# Designing a minibinder for a macadamia inhibitor-like protein

Our target is a trypsin/subtilisin inhibitor-like protein from Macadamia integrifolia.

Target sequence: MEPFPNCTSCTCAKEACADHFPAGTKVKWPELLGVKGKEAVQVIKKENELVTPWLIAKHDIFLHYVCCDRVFVIVDSENRDPEALVCAIPRVG

Starting binder: SRRLVEDFLRELQRLREEFERLLRSGLSRAEILRRMREIFRRVYELYLRVFRRADPSRPRYKEAMLRYDDLMDYMDREYMRILSELKREQQ

Predicted complex (target, then binder):
Amino acid sequence: MEPFPNCTSCTCAKEACADHFPAGTKVKWPELLGVKGKEAVQVIKKENELVTPWLIAKHDIFLHYVCCDRVFVIVDSENRDPEALVCAIPRVG
Amino acid sequence: SRRLVEDFLRELQRLREEFERLLRSGLSRAEILRRMREIFRRVYELYLRVFRRADPSRPRYKEAMLRYDDLMDYMDREYMRILSELKREQQ
Repeated sequence: MEPFPNCTSCTCAKEACADHFPAGTKVKWPELLGVKGKEAVQVIKKENELVTPWLIAKHDIFLHYVCCDRVFVIVDSENRDPEALVCAIPRVG
Repeated sequence: SRRLVEDFLRELQRLREEFERLLRSGLSRAEILRRMREIFRRVYELYLRVFRRADPSRPRYKEAMLRYDDLMDYMDREYMRILSELKREQQ
């Protein structure tokens, strides 16, 4: 998968991914805030087959670019505990 | 933590008001877009201070995250609208 162009603001994923998905494709899951990480991953897989949800820990901030086929599922855990609660709204990027 | 979220929400509202004043400023579209990116960065930095102390079991934390998301959505829509207008103006 080709990496997304670099972006200088937190809104760039929407701009950079504007033409990546058919109209009406779900790209954000506010309702998953506070849901267990493993359950959130399953919902995202079901609701957008064009993305790969990645379960990551709160302190795993390390990527340099936005990616249109990626959804980080960030859980409130020191490790990638799938039973921990989602602590950021999952979204493409 | 209680004070952290309260300070966050207050600052978020101030940044929203600054953004709305920018939209009414009479500046060129290019200048508005440039300044909007500065506001986006400040909103994101504010968000990171709350996120670092995340507690998704608390309603106040969830409120903060939803309010941040609402503001970001609003600012993104306005940014995209103005960018489209600028591109048409420059053709």

Nobody has measured binding here; every structure and outcome we discuss is a computer prediction.

## Trial 1: D55H/Y61N/D69E

We call the best design so far the template, and for now that is the starting binder. Its loop residue D55 grazes target D76. On helix 3, Y61 hydrogen-bonds to the backbone of target C87, while D69 lies against target I89 and forms a salt bridge with K28.

With all three replaced, computed binding goes down sharply. The binder has no dependable placement, so we cannot read new contacts. Asparagine may be too short to reach C87, but the replacements share the blame.

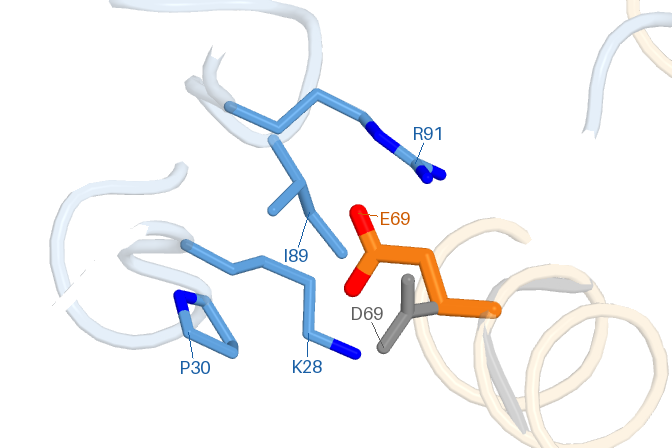
D69E, overlaid on the earlier pose near target K28, P30, I89 and R91, with the old side chain gray, the new one orange and target residues blue. Each close-up shows one of several predicted models, with close polar atoms joined by dashes; the text follows the consensus of the predictions, so the two can differ.

## Trial 2: E6M

Next we go to helix 1, where E6 makes no lasting contact with the target.

The variant is a poorer predicted binder, and its position on the target is uncertain. The contacts offer no explanation.

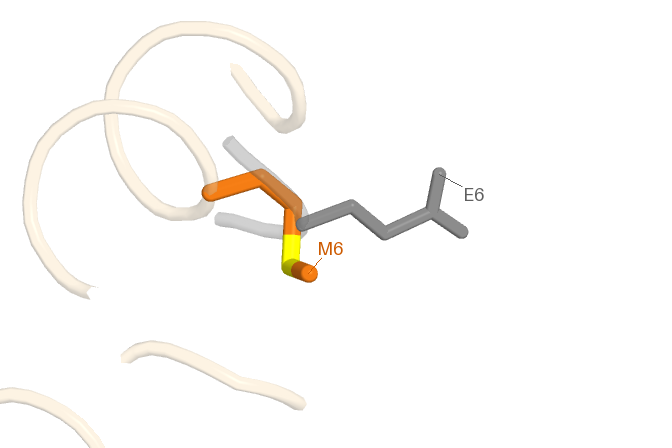
E6M, with no target residue near enough to draw.

## Trial 3: R52M/R53K/S57D

On helix 2, R52 brushes target K58 and R53 has no regular partner. S57, in the loop, just reaches target L85.

This combination ranks far worse, with no reliable pose. Removing a positive charge and adding a negative one might matter, though such faint contacts tell us little.

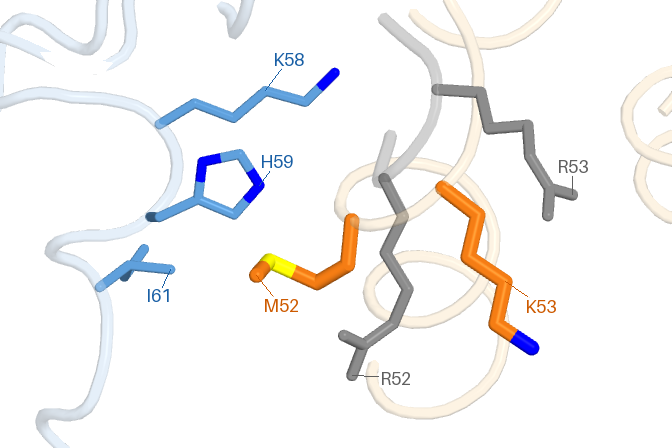
R52M and R53K beside target K58, H59 and I61.

## Trial 4: D69W

Here we replace only D69, the aspartate that pairs with target K28 and rests on I89.

Computed binding goes down a long way, and the docking becomes uncertain. Tryptophan cannot form a salt bridge, and it is bulky. Glutamate kept the charge in trial 1, but in mixed company, so we cannot tell whether charge or size matters more.

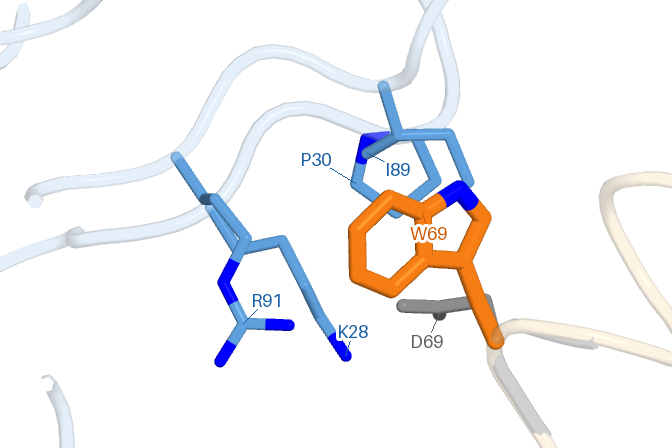
D69W, overlaid on the earlier pose among target K28, P30, I89 and R91.

## Trial 5: R52I/Y61F/L66A

R52 is at the fringe of target K58, Y61 bonds to the C87 backbone, and L66 on helix 3 lightly touches target P30 and I89.

We get a much poorer predicted binder that finds no settled position. Phenylalanine keeps the ring but lacks the hydroxyl, so the lost hydrogen bond is a suspect, although the other replacements could also contribute.

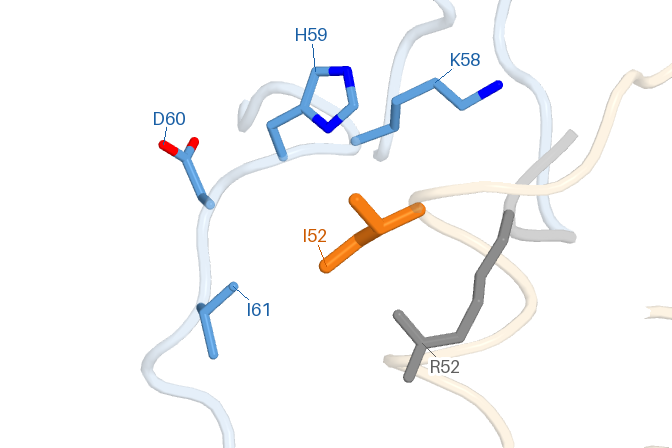
R52I near target K58, H59, D60 and I61.

## Trial 6: Y61E

Now Y61 changes alone. Recall that it both leans on target C87 and hydrogen-bonds to its backbone.

The design ranks far worse, again without a trustworthy pose. Glutamate has no ring and normally cannot donate a hydrogen bond. Together with the asparagine and phenylalanine variants, this suggests that the site wants a hydroxyl held at tyrosine's reach.

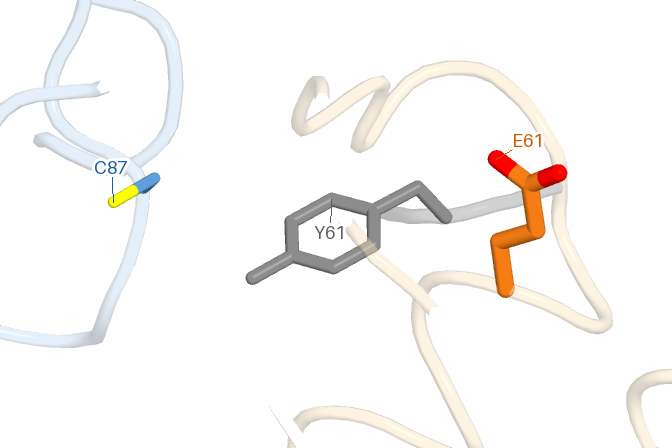
Y61E next to target C87.

## Trial 7: M65F

M65, on helix 3, makes glancing contact with target L33, C87 and I89. Phenylalanine puts a ring in that nonpolar neighborhood.

Down goes computed binding, by a wide margin, and the binder cannot be placed with confidence. Perhaps flexible methionine fits a space that a rigid ring cannot.

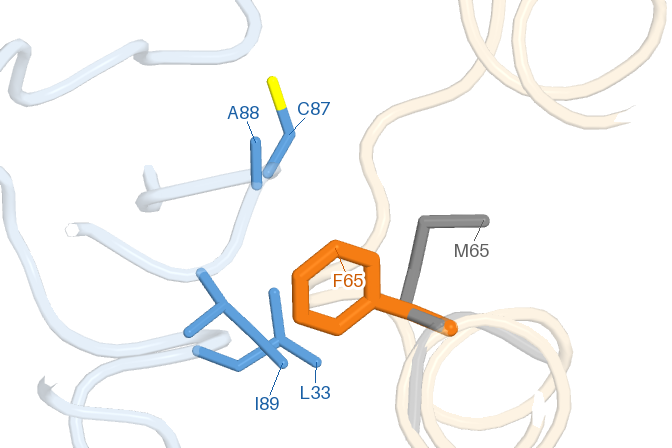
M65F, overlaid on the earlier pose by target L33, C87, A88 and I89.

## Trial 8: Y47S/M80L/L83N

Y47 on helix 2 skims target A88. On helix 3, M80 rests against target E15, which L83 only just meets.

The result is a far poorer predicted binder with an unresolved pose. Serine and asparagine give up nonpolar bulk that may support the binder's own fold, but we cannot single out a cause.

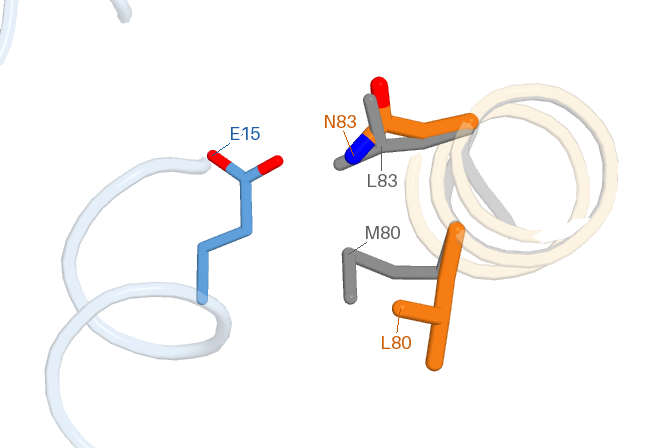
M80L and L83N, overlaid on the earlier pose near target E15.

## Trial 9: F40H/F51M/A54Q

All three sites are on helix 2. F40 sits against target T11, F51 spreads across target K58, I61, I74, C87 and A88, and A54 lies at the edge of K58, D76 and C87.

This one ranks worse, and the pose shifts. H40 only grazes target T11 and C12, and M51 only K58. Binder Q54 and R52 make backbone hydrogen bonds with K58, and M65 meets target A88. Those gains apparently fail to repay the lost packing, and the starting binder remains our template.

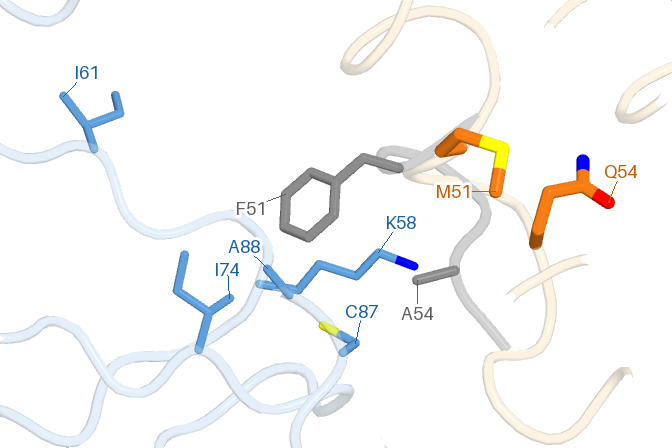
F51M and A54Q facing target K58, I61, I74, C87 and A88.

## Trial 10: F51I

What about changing F51 by itself? Its ring covers the largely nonpolar patch around target I61, I74 and A88, and isoleucine is smaller and branched.

Computed binding goes up substantially, and this becomes the template. I51 itself touches less, settling against target I61. But look along the helix: binder L48 now packs against target I61 and F62, and Y44 hydrogen-bonds to target H64.

A compact side chain probably lets helix 2 seat more closely. Methionine brought no such gain in trial 9, so shape may matter, though it came with other replacements.

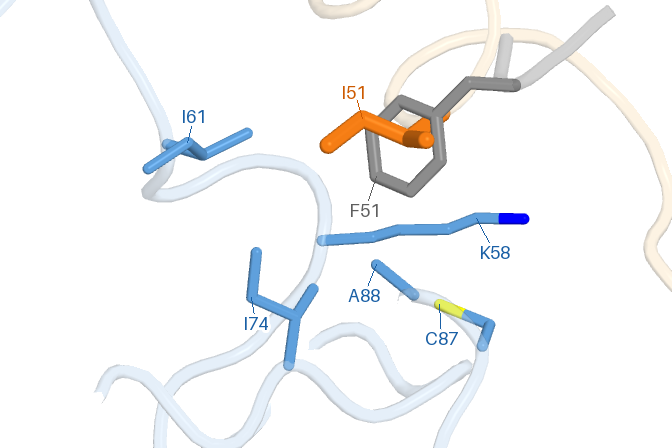
F51I among target K58, I61, I74, C87 and A88.

## Trial 11: P56A/Y79G/L83I

In the new template, loop residue P56 lies against target D76 and C87. Y79 rests on target E15, with L83 brushing it.

The variant is a poorer predicted binder. A56 keeps its neighbors and adds a backbone hydrogen bond with target D76, and I83 packs against E15, while G79 loses contact. Giving up proline and putting glycine in a helix could both loosen the binder, offsetting the new contacts.

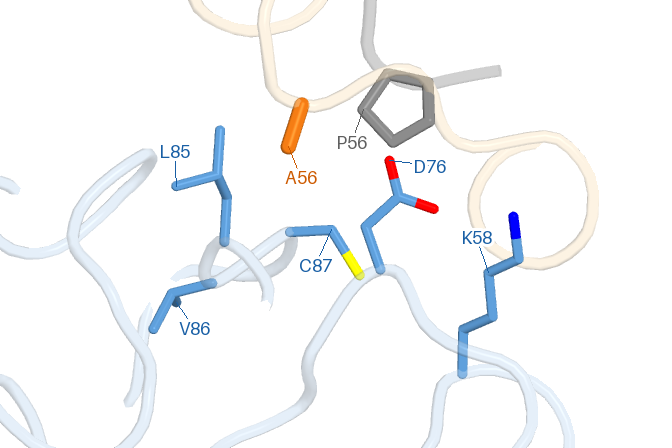
P56A near target K58, D76, L85, V86 and C87.

## Trial 12: F40I

F40 touched target T11 at the start, but it has no persistent partner in the current template.

Computed binding is essentially unchanged, so we keep the template. I40 makes no steady contact either, which suggests that this position now contributes little to the interface.

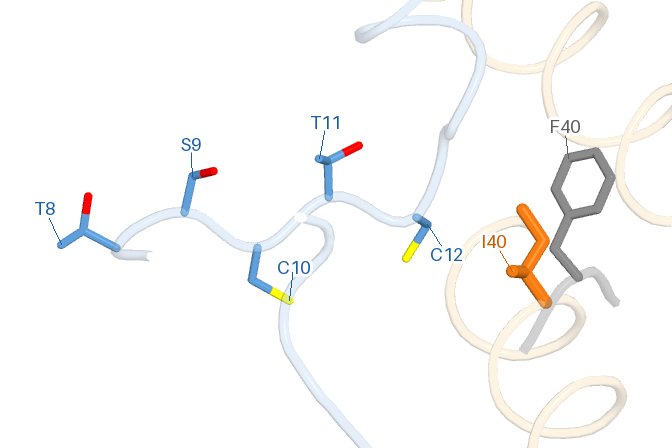
F40I and the target stretch from T8 to C12.

## Trial 13: M80K

M80 lies against target E15, and lysine brings a positive charge toward that acidic residue.

The two designs rank about level, and the template stays. K80 merely brushes target A18 and D19, with no salt bridge to E15. A nearby opposite charge does not guarantee a pairing.

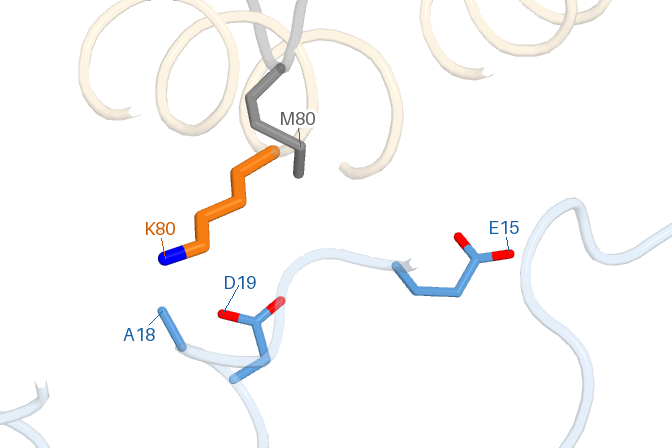
M80K near target E15, A18 and D19.

## Trial 14: R52Q/D76M/Y79F

By now R52 has a backbone hydrogen bond with target H59 and also bonds to the backbone of target I61. On helix 3, the binder's own D76 grazes target K14, and Y79 rests on E15.

This is a better predicted binder, and we carry all three replacements forward. Q52 keeps the arginine's hydrogen bonds, adds one to the K58 backbone and packs against H59. M76 lightly touches target K14 and E15, while F79 has no lasting contact.

A neutral amide can both donate and accept hydrogen bonds, which may suit exposed backbone beside a lysine. Still, nothing isolates glutamine's share of the gain.

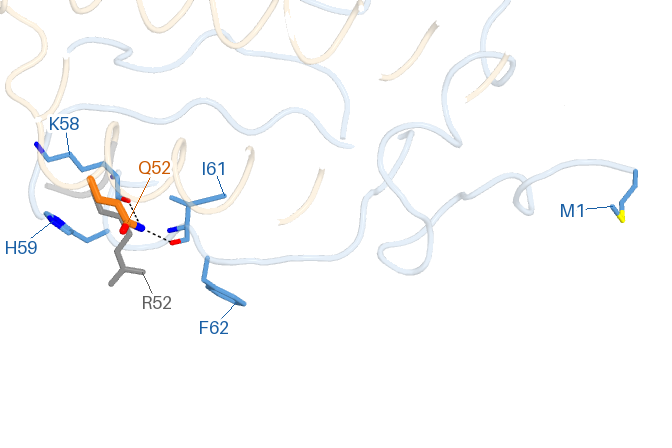
R52Q with target M1, K58, H59, I61 and F62.

## Trial 15: P56M/L66R/F79A

P56 sits on target D76 and C87, L66 is at the margin of target P30 and I89, and F79 has no regular partner.

We see computed binding go down steeply, with the binder in a different pose. M56 lands on target P82 and E83, and neither R66 nor A79 holds a contact. As in trial 11, losing proline may unsettle the loop, but position 79 also shrinks in both trials.

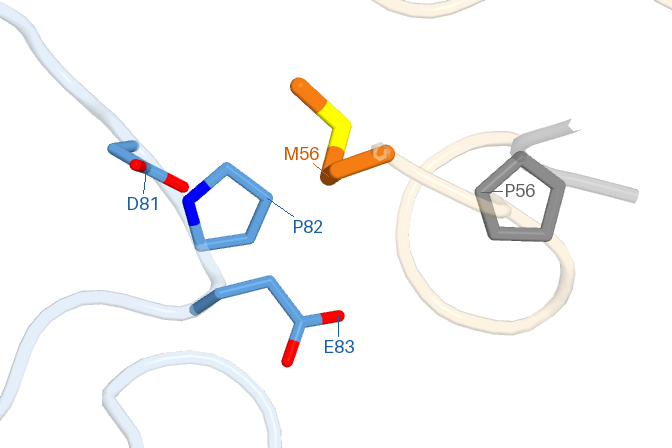
P56M by target D81, P82 and E83, with the old binder overlaid on the new pose.

## Trial 16: L86Y

L86, late in helix 3, has no consistent contact with the target. Tyrosine extends its reach.

The ranking hardly moves, and the template stands. Y86 packs against target F4, as does the binder's L33, yet these added contacts bring no clear predicted benefit.

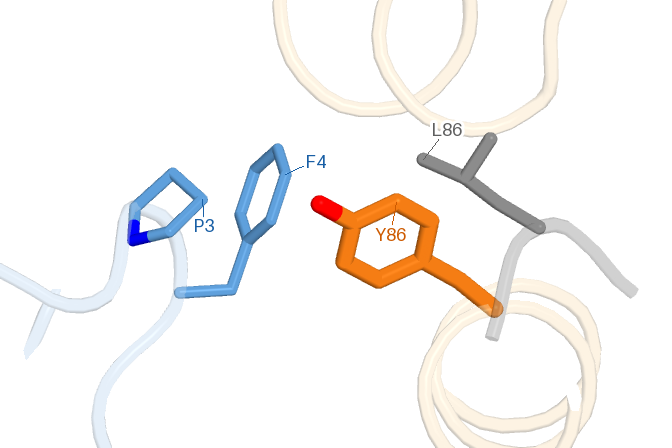
L86Y near target P3 and F4.

## What this target wants

Our best design is the trial 14 template, carrying F51I/R52Q/D76M/Y79F. It ranks far better than the start, and its interface is predicted with confidence.

Final binder: SRRLVEDFLRELQRLREEFERLLRSGLSRAEILRRMREIFRRVYELYLRVIQRADPSRPRYKEAMLRYDDLMDYMMREFMRILSELKREQQ

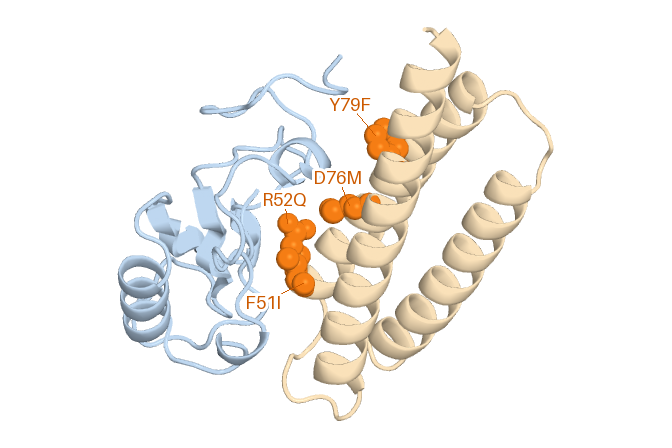
The final complex, with the target pale blue, the binder pale orange and the side chains changed from the start as orange spheres.

On helix 2, the predictions favor a compact, branched, nonpolar residue at 51, which in the final model rests on target I74 and A88. Beside it, L48 covers target I61, F62 and L63, and Y44 hydrogen-bonds to H64, though neither was varied. At 52, the favored design has glutamine bonding to the target backbone at K58 and I61.

In the loop and helix 3, the predictions favor keeping proline at 56, tyrosine at 61 for the C87 backbone, and flexible methionine at 65 against target L33 and I89. The binder's aspartates at 69 and 73 form salt bridges with target K28 and R91, although only 69 was probed.

They argue against rings at 51, 65 and 69, and against losing the tyrosine at 61. The replacements tried at 40, 80 and 86 alone make little difference, so an extra contact at the edge is no promise of stronger predicted binding.